The target was bL17, a protein of the large subunit of the bacterial ribosome. Its site was a stretch of strands with an adjoining loop and helix, where exposed hydrophobic side chains lay among many lysines and a few glutamates.

Target sequence: MRHRKDIRKLGRTKAHRKALIRNMAISFFQYGKIETTESKAKELKRTVESIISLGKKGDLASYRKINAIINHKPTLKKIKEIAERYKDRNGGYTQIIKLSSRKGDNAEQAIIKLV

The starting binder was an antibody Fv: VH: QVQLVQSGAEVKKPGSSVKVSCKASGGTLRNSKISWVRQAPGQGLEWMGWIISSFDVINYAQKFQGRVIITADESSNTAYMELNSLKSEDTAVYYCAKQKLEVYTGGREQPADNKEIWGQGTMVTVSS VL: DIVLTQTPLSLPVSLGDQASISCRSSQSLLNSNGNNYLHWYLQKPGQSPKLLIYKGSNRASGVPDRFSGSGSGTDFTLKISRVEAEDLGVYFCSQTFSPEDYTFGAGTKLELK

In silico complex, binder last:
């Protein structure tokens, strides 16, 4: 009898998590910050900083990789601006702070923003 | 040795406004929560709101929503609390308090400091 | 609003006594992350409040180990193993469970017999 979650079941949510992270990244680049759960903020941080690093490289292959993740033209323009802003910085483009619980939702909340 | 120094005592008429300042010295407001708490004479403590200025996040107690404005100026390292439409029951000592928050940057995590620092308090008296 | 009820409201002691203060919350302060968002403060006469215990049982920086916090959910206790003269004053519990709803207990005055 399986008491533990099926590893195949966890793999099936992978596509859903990719779409969630993509949509959060679009919102993040548009507004410069978002509020979400701590776990989602940490996952988003990895994606966003990878995208900024690619944007700083600026070559065609890098922007093809960004477009494969984002596929949203207004956001690609924003990423170019943000990459130029951080051209002299090596990593650490975002910060996360932890908040207390949200009302009606006991999950610990966080805010992630551009530095 | 971070300290919070608040502006001096004020006497106000009903219907006016007061703006109390809270300046951090020996430290920074960045990545900190600044809370405002008041204490009427002989009474307990009442939370008014907080700000995290580096993240542009503000929360107000429902009781004060619409009357209180909490701001911060990182360049002067000063937080402000403005209370409008003053009444006699707003007579209290107003405190600011600073808590350093846990911040995660650049792949290196900075742990929260378990310190909380309070200003000396500002007496605001509302009388005709 | 989350109501915090402190008992007793006044606690007369002799120096060296053990003291115990109760704080009861109108709703659970236990977050799904395992943290209790209940804190304890001491306000000495003429002074600002000072944090003693955060998140139920953690001593703040510089707080002596004679102070301990316990409890979870709705029932919390602050204990002082041996009261010293500098421990006299008013003790408040405080909750920060939701970002927009912070509240304090009415206070417990620790005073000499």
């Amino acid at each position: 009898m399986r008491h533990r979650k099926d590893i195949r079941k966890l793999g099936r949510t992978k596509a859903h998590r990719k779409a969630l992270i993509r949509n959060m990244a679009i919102s993040f680049f548009q507004y410069g910050k978002i509020e979400t759960t701590e776990s989602k903020a940490k996952e988003l941080k990895r994606t966003v900083e990878s995208i900024i690093s690619l944007g700083k490289k600026g070559d065609l292959a890098s922007y093809r990789k960004i477009n494969a993740i984002i596929n949203h033209k207004p956001t690609l323009k924003k990423i170019k601006e943000i990459a130029e802003r951080y051209k002299d910085r090596n990593g650490g483009y975002t910060q996360i702070i932890k908040l207390s619980s949200r009302k009606g939702d006991n999950a610990e909340q966080a805010i992630i923003k551009l530095v | 040795q971070v300290q919070l120094v608040q502006s001096g005592a004020e006497v106000k008429k009903p219907g006016s406004s007061v703006k109390v300042s809270c300046k951090a010295s020996g430290g920074t407001l960045r990545n900190s929560k600044i809370s405002w708490v008041r204490q009427a004479p002989g009474q307990g403590l009442e939370w008014m709101g907080w700000i995290i200025s580096s993240f542009d996040v503000i929360n107000y107690a429902q009781k004060f929503q619409g009357r209180v404005i909490i701001t911060a100026d990182e360049s002067s390292n000063t937080a402000y609390m403005e209370l409008n439409s003053l009444k006699s029951e707003d007579t209290a000592v107003y405190y600011c308090a600073k808590q350093k928050l846990e911040v995660y940057t650049g792949g290196r995590e900075q742990p929260a400091d378990n310190k909380e620092i309070w200003g000396q308090g500002t007496m605001v008296t509302v009388s005709s | 609003d989350i109501v915090l009820t402190q008992t007793p409201l006044s606690l007369p002691v002799s120096l060296g006594d053990q003291a115990s203060i109760s704080c009861r919350s109108s709703q659970s302060l236990l977050n799904s992350n395992g943290n209790n968002y209940l804190h304890w403060y001491l306000q000495k006469p003429g002074q600002s409040p000072k944090l003693l215990i955060y998140k139920g049982s953690n001593r703040a920086s510089g707080v002596p180990d004679r102070f301990s916090g316990s409890g979870s959910g709705t029932d919390f206790t602050l204990k002082i193993s041996r009261v010293e003269a500098e421990d006299l004053g008013v003790y408040f519990c405080s909750q920060t469970f939701s970002p927009e709803d912070y509240t304090f207990g009415a206070g417990t005055k620790l005073e000499l017999k």

All structures and changes in binding came from computation, not measurement. Numbering runs sequentially along each chain. Binder residues are marked heavy or light, and unmarked contact partners belong to the target. Each mutant was built on the template, the best design up to that point.

Heavy Ser54Lys/Asp56Thr/Leu101Lys, in CDR-H2 and CDR-H3, lowered predicted affinity. Heavy Ser54 had grazed Lys113, heavy Asp56 had bonded to Lys33 through its backbone, and heavy Leu101 had brushed Ile97. The mutant had no reliable pose. Extra positive charge may have suited this lysine-rich surface poorly, though no mutation was tested alone.

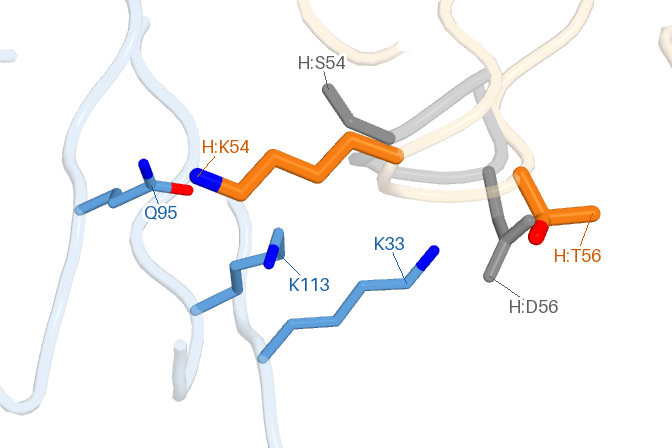
Heavy Asp56Thr and Ser54Lys, laid onto the template's pose near target Lys33, Gln95 and Lys113, with old side chains gray, new ones orange and target residues blue. Dashes in these pictures mark polar contacts in a single prediction; a bond that most other predictions lack is treated as absent in the text.

The light Tyr37Arg mutant, in CDR-L1, was modelled as a weaker binder than the template. The tyrosine had packed against Ser100, whereas with arginine the complex could not be placed with confidence. A flexible, charged side chain was probably a poor substitute for the flat ring.

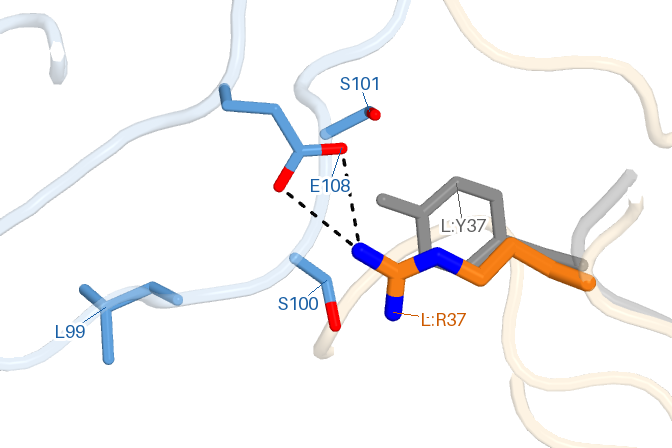
Light Tyr37Arg beside target Leu99, Ser100, Ser101 and Glu108.

Heavy Ile52Leu with light Asn31Tyr left the Fv a weaker predicted binder. Heavy Ile52, in CDR-H2, had rested on Ile97, and light Asn31, in CDR-L1, had hydrogen-bonded to Ser101 and the backbone of Asn106. No dependable pose emerged. Either the altered branching or a bulky ring in a small polar niche could have been responsible.

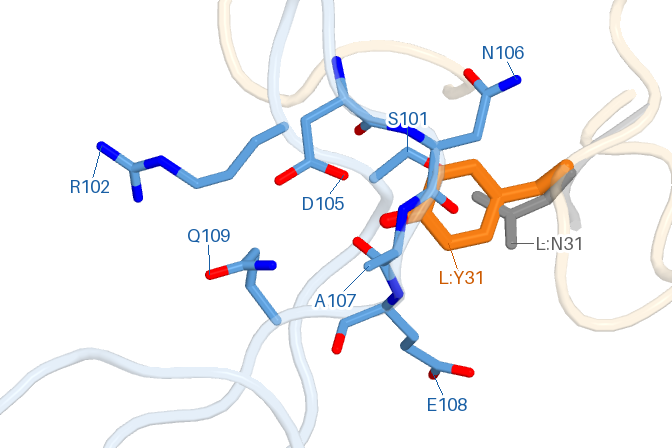
Light Asn31Tyr, laid onto the template's pose near target Ser101, Asn106 and Glu108.

Heavy Ser54Leu with light Glu100Leu/Tyr102Arg, the latter pair in CDR-L3, was predicted to hinder binding. The original residues had only skimmed Lys113, Lys103 and Ser100, respectively. Such faint contacts did not explain why the mutant's pose became uncertain, although it did shed an acid and gain a base opposite a basic surface.

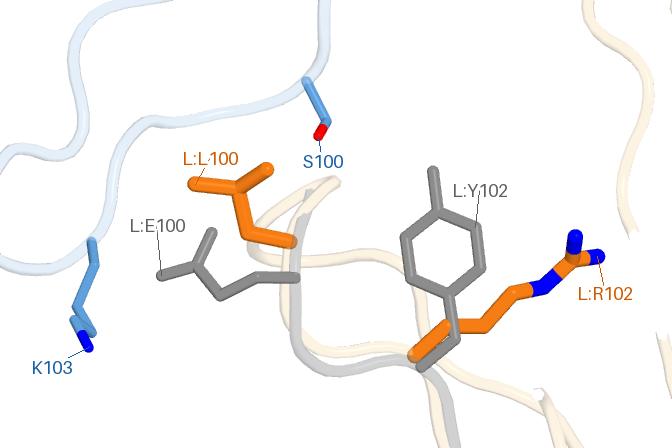
Light Glu100Leu and Tyr102Arg, laid onto the template's pose near target Ser100 and Lys103.

Heavy Phe55Trp, in CDR-H2, raised predicted affinity. The phenylalanine had lain against Gln95, Ile97, Ile111 and Lys113, with its backbone bonded to Lys33. Tryptophan kept all of this and also reached Ile96, so the larger ring probably covered the greasy face of the strands more fully. This mutant became the template.

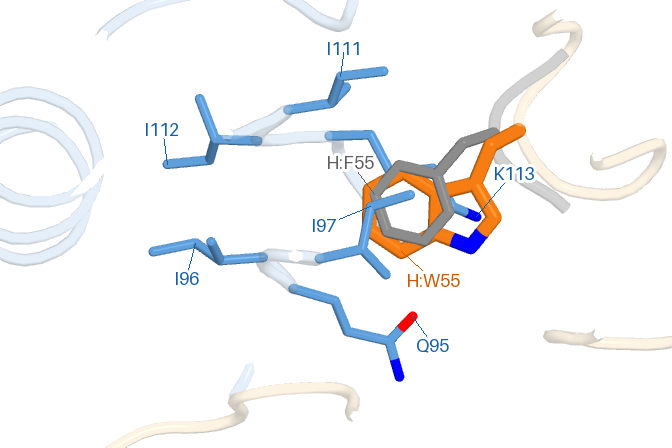
Heavy Phe55Trp against target Gln95, Ile96, Ile97, Ile111 and Lys113.

The mutant combining heavy Val57Lys with light Asn33Lys/Pro99Thr was computed to be stronger than the template. In CDR-H2, heavy Lys57 retained the valine's packing on Ile111 and added a salt bridge to Glu35. In CDR-L1, light Lys33 exchanged hydrogen bonds to Glu38 and Glu108 for a salt bridge to Glu38, albeit close to the like charge of Lys98. In CDR-L3, where proline had made only glancing contact, light Thr99 packed on Leu99 and Ser100 and bonded backbone to backbone with Ser101. Proline lacks the amide hydrogen that such pairing can use. Credit could not be divided, and all three mutations were carried forward.

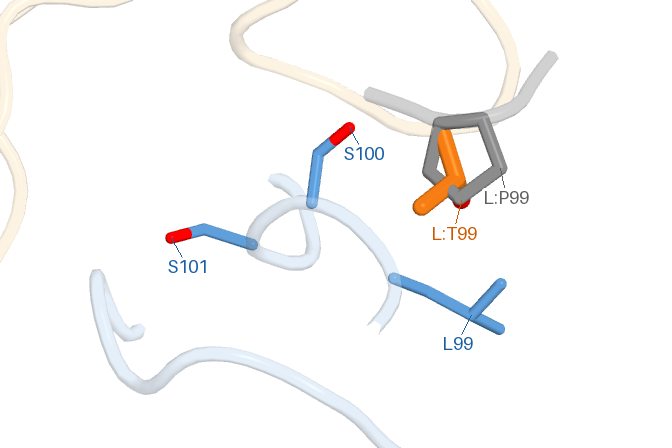
Light Pro99Thr beside target Leu99, Ser100 and Ser101.

Heavy Ser54Ala with light Tyr102Ile left the Fv a far weaker binder in the prediction. In this template, the backbone of heavy Ser54 bonded to Lys113, while light Tyr102 just brushed Ser100. Neither replacement kept a steady contact. Alanine has the same backbone groups as serine, so any effect there was presumably indirect, perhaps through loop shape.

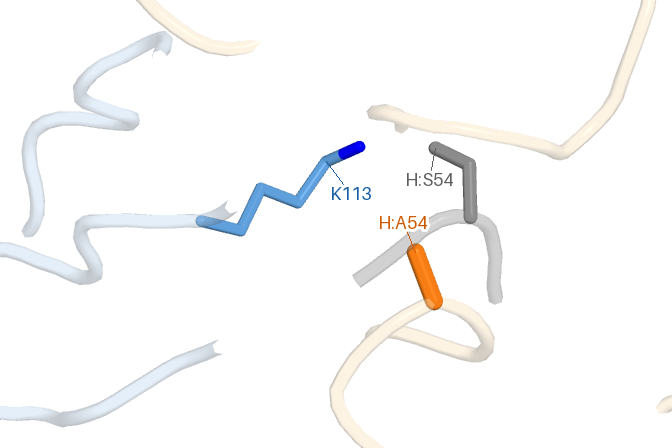
Heavy Ser54Ala near target Lys113.

Heavy Trp55Ile/Lys57Asn/Thr105Trp was expected to hinder binding. Heavy Ile55 gained a backbone bond to Lys33 but no longer reached Gln95, Ile96 or Ile112, and heavy Asn57 lost the salt bridge to Glu35. In CDR-H3, heavy Trp105 traded a backbone bond with Lys45 for packing on Gln95 and a bond to the Gly92 backbone. These gains apparently did not offset the losses.

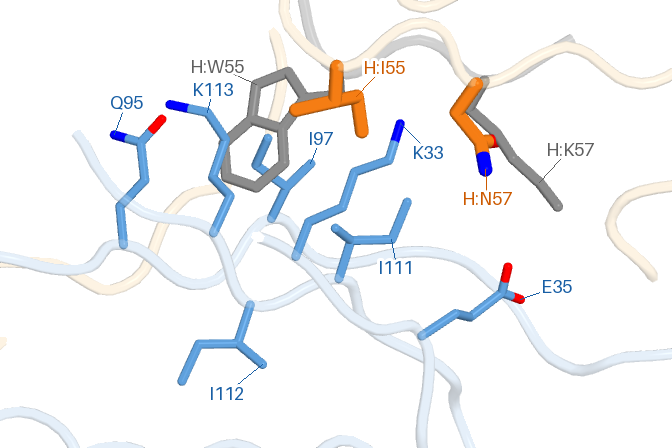
Heavy Trp55Ile and Lys57Asn near target Lys33, Glu35, Ile97, Ile111 and Lys113.

Light Asn31Ser/Thr96Asp/Tyr102Ile kept predicted affinity about unchanged, and the template stayed. Light Ser31 bonded to and packed on Glu108 as the asparagine had. In CDR-L3, light Asp96 preserved the threonine's backbone bond to Ser100, while light Ile102 lost only a faint contact. Tolerance of light Tyr102Ile here pointed to heavy Ser54Ala as the likelier cause of the earlier large drop, without proving it.

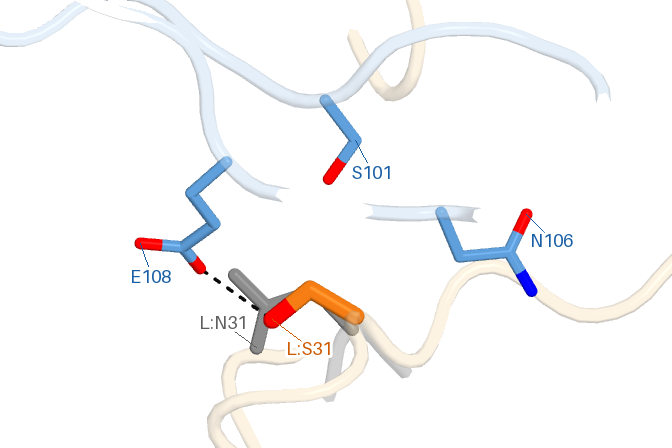
Light Asn31Ser near target Ser101, Asn106 and Glu108.

The light Thr99His mutant was the stronger predicted binder when set against the template. Histidine kept the threonine's contacts, extended the packing to Arg102 and Gln109, and added hydrogen bonds to the backbone of Ser100 and Ser101. A ring that can both pack and bond seemed well matched to the polar end of this strand. It became the new template.

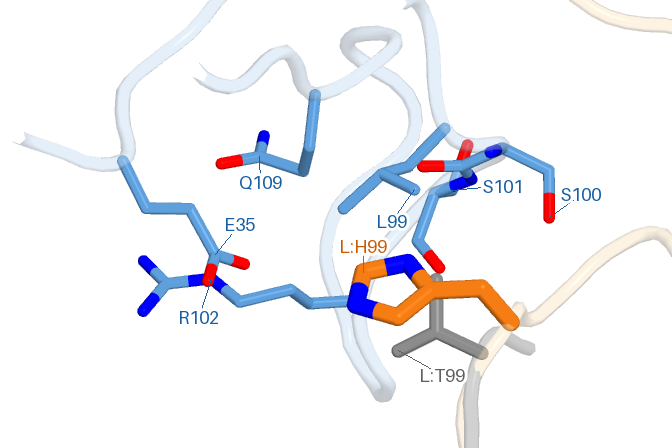
Light Thr99His among target Leu99, Ser100, Ser101, Arg102 and Gln109.

Heavy Lys57Val with light Phe97Tyr/His99Pro left a weaker binder in the model. Restoring valine removed the salt bridge to Glu35, and restoring proline left only packing on Leu99. In CDR-L3, light Tyr97 kept the phenylalanine's contacts with Ser100, Ser101 and Asn106 and added a hydrogen bond to Asn106. The two reversions were therefore the more plausible causes.

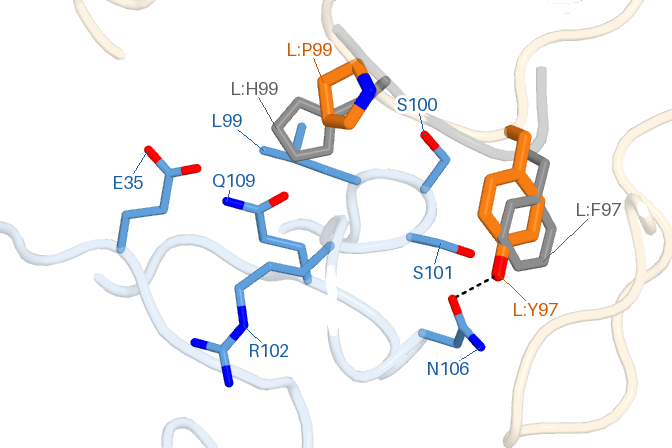
Light His99Pro and Phe97Tyr near target Leu99, Ser100, Ser101 and Asn106.

Heavy Glu109Val/Pro111Ile, in CDR-H3, was predicted to help binding. Heavy Glu109 had formed salt bridges with Lys42 and Lys98 but sat near the like charge of Glu38. Valine instead packed on Gln95, Ile96 and Ile97 and paired its backbone with Ile96 and Lys98. Heavy Ile111 grazed Ile97 and Lys98, where proline had made no steady contact. The backbones of heavy Gly106 and Gly107 also gained bonds to Lys45 and Ile96, respectively. Branched residues favor extended chains, so the pair may have helped the loop lie along the target's strand. Both were carried forward.

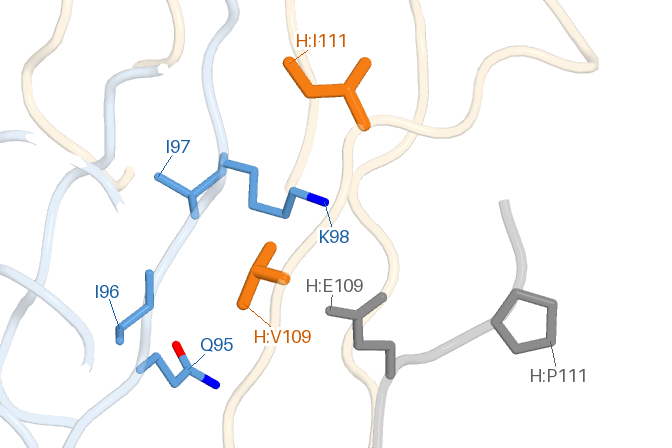
Heavy Glu109Val and Pro111Ile beside target Gln95, Ile96, Ile97 and Lys98, with the old binder laid onto the new pose.

Heavy Gly106Tyr, also in CDR-H3, lowered computed affinity. The glycine's backbone bond to Lys45 gave way to a slight touch on Gly92, and both heavy Gly107 and heavy Val109 lost their backbone pairing with Ile96. The loop probably needed glycine's flexibility or small size to lie in place.

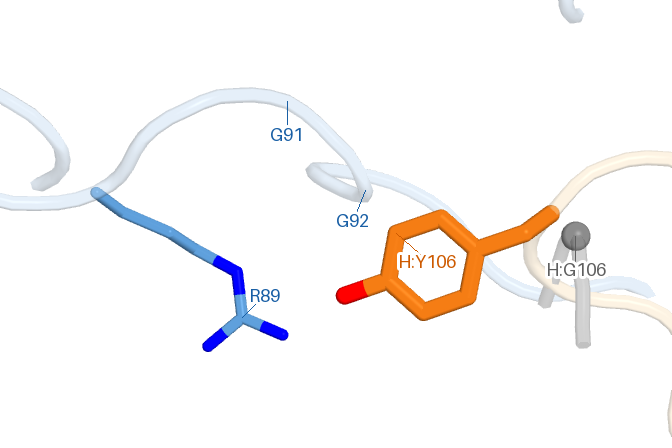
Heavy Gly106Tyr near target Arg89, Gly91 and Gly92.

The heavy Trp50Tyr mutant, in CDR-H2, was predicted to be neither clearly stronger nor weaker, and was not kept. Both rings merely brushed Leu99, consistent with a peripheral position. Hydrogen bonds from heavy Gln62 and light His99 disappeared without evident cost.

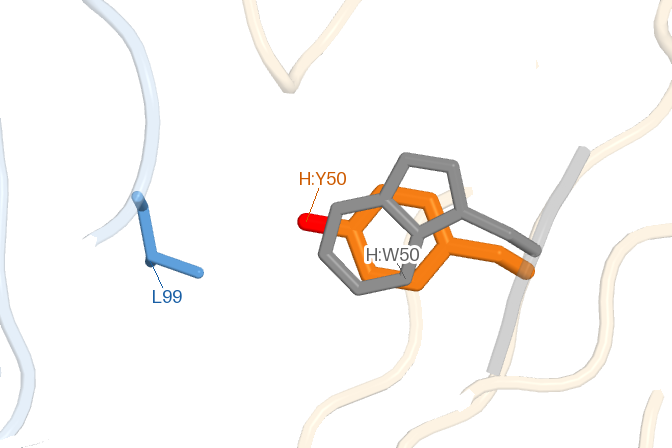
Heavy Trp50Tyr near target Leu99.

Light Phe97Gly left the Fv a much weaker predicted binder. The phenylalanine's backbone had bonded to Ser100, whereas glycine hardly reached Ser101. Neighboring light Ser98 and Glu100 lost bonds to the backbone of Ser101 and Lys103, respectively. The ring may have braced CDR-L3, with glycine leaving the loop too loose.

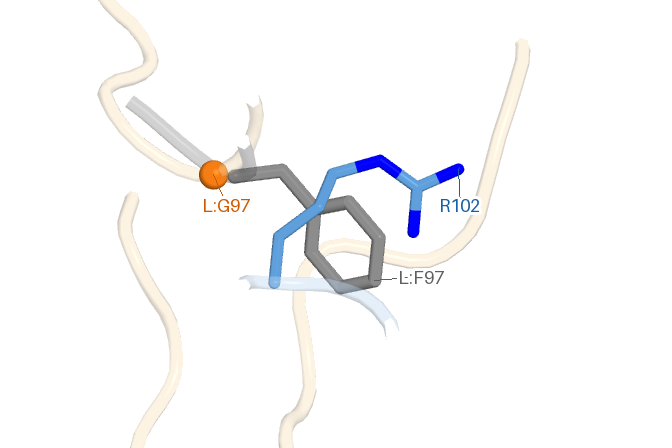
Light Phe97Gly near target Arg102, with the old binder laid onto the new pose.

The best design overall carried heavy Phe55Trp/Val57Lys/Glu109Val/Pro111Ile and light Asn33Lys/Pro99His. It was predicted to bind far better than the starting Fv, with a confidently modelled interface.

Final sequence: VH: QVQLVQSGAEVKKPGSSVKVSCKASGGTLRNSKISWVRQAPGQGLEWMGWIISSWDKINYAQKFQGRVIITADESSNTAYMELNSLKSEDTAVYYCAKQKLEVYTGGRVQIADNKEIWGQGTMVTVSS VL: DIVLTQTPLSLPVSLGDQASISCRSSQSLLNSKGNNYLHWYLQKPGQSPKLLIYKGSNRASGVPDRFSGSGSGTDFTLKISRVEAEDLGVYFCSQTFSHEDYTFGAGTKLELK

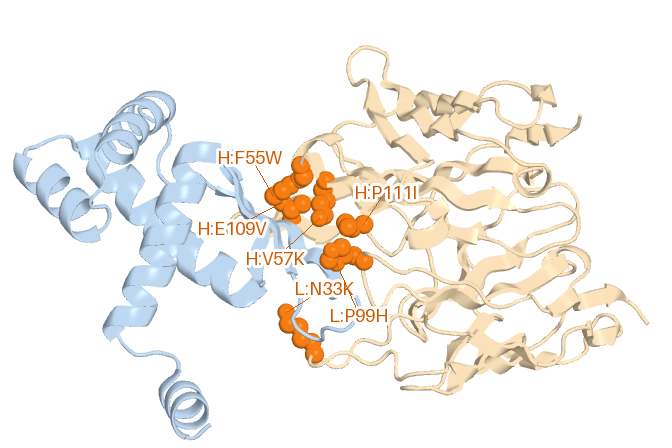
The final complex, with the target pale blue, the binder pale orange and the side chains that differ from the start as orange spheres.

Overall, the predictions favored a binder that covered the target's hydrophobic strand face and bonded along its backbone. The face around Ile97 and Ile111 was best served by a large aromatic at heavy 55. Branched hydrophobic residues at heavy 109 and 111, with glycine at heavy 106, accompanied backbone pairing at Ile96 and Lys98. The stretch from Leu99 to Lys103 suited histidine at light 99, supported by aromatics at light 97 and 37. Lysines at heavy 57 and light 33 belonged to a favored combination and faced the target's glutamates, while light 31 accepted a small polar residue.

The predictions argued against arginine at light 37, tyrosine at heavy 106 and glycine at light 97. Less certainly, since these came in combinations, they also disfavored proline at light 99, replacement of heavy Ser54, and added positive charge with no acidic partner.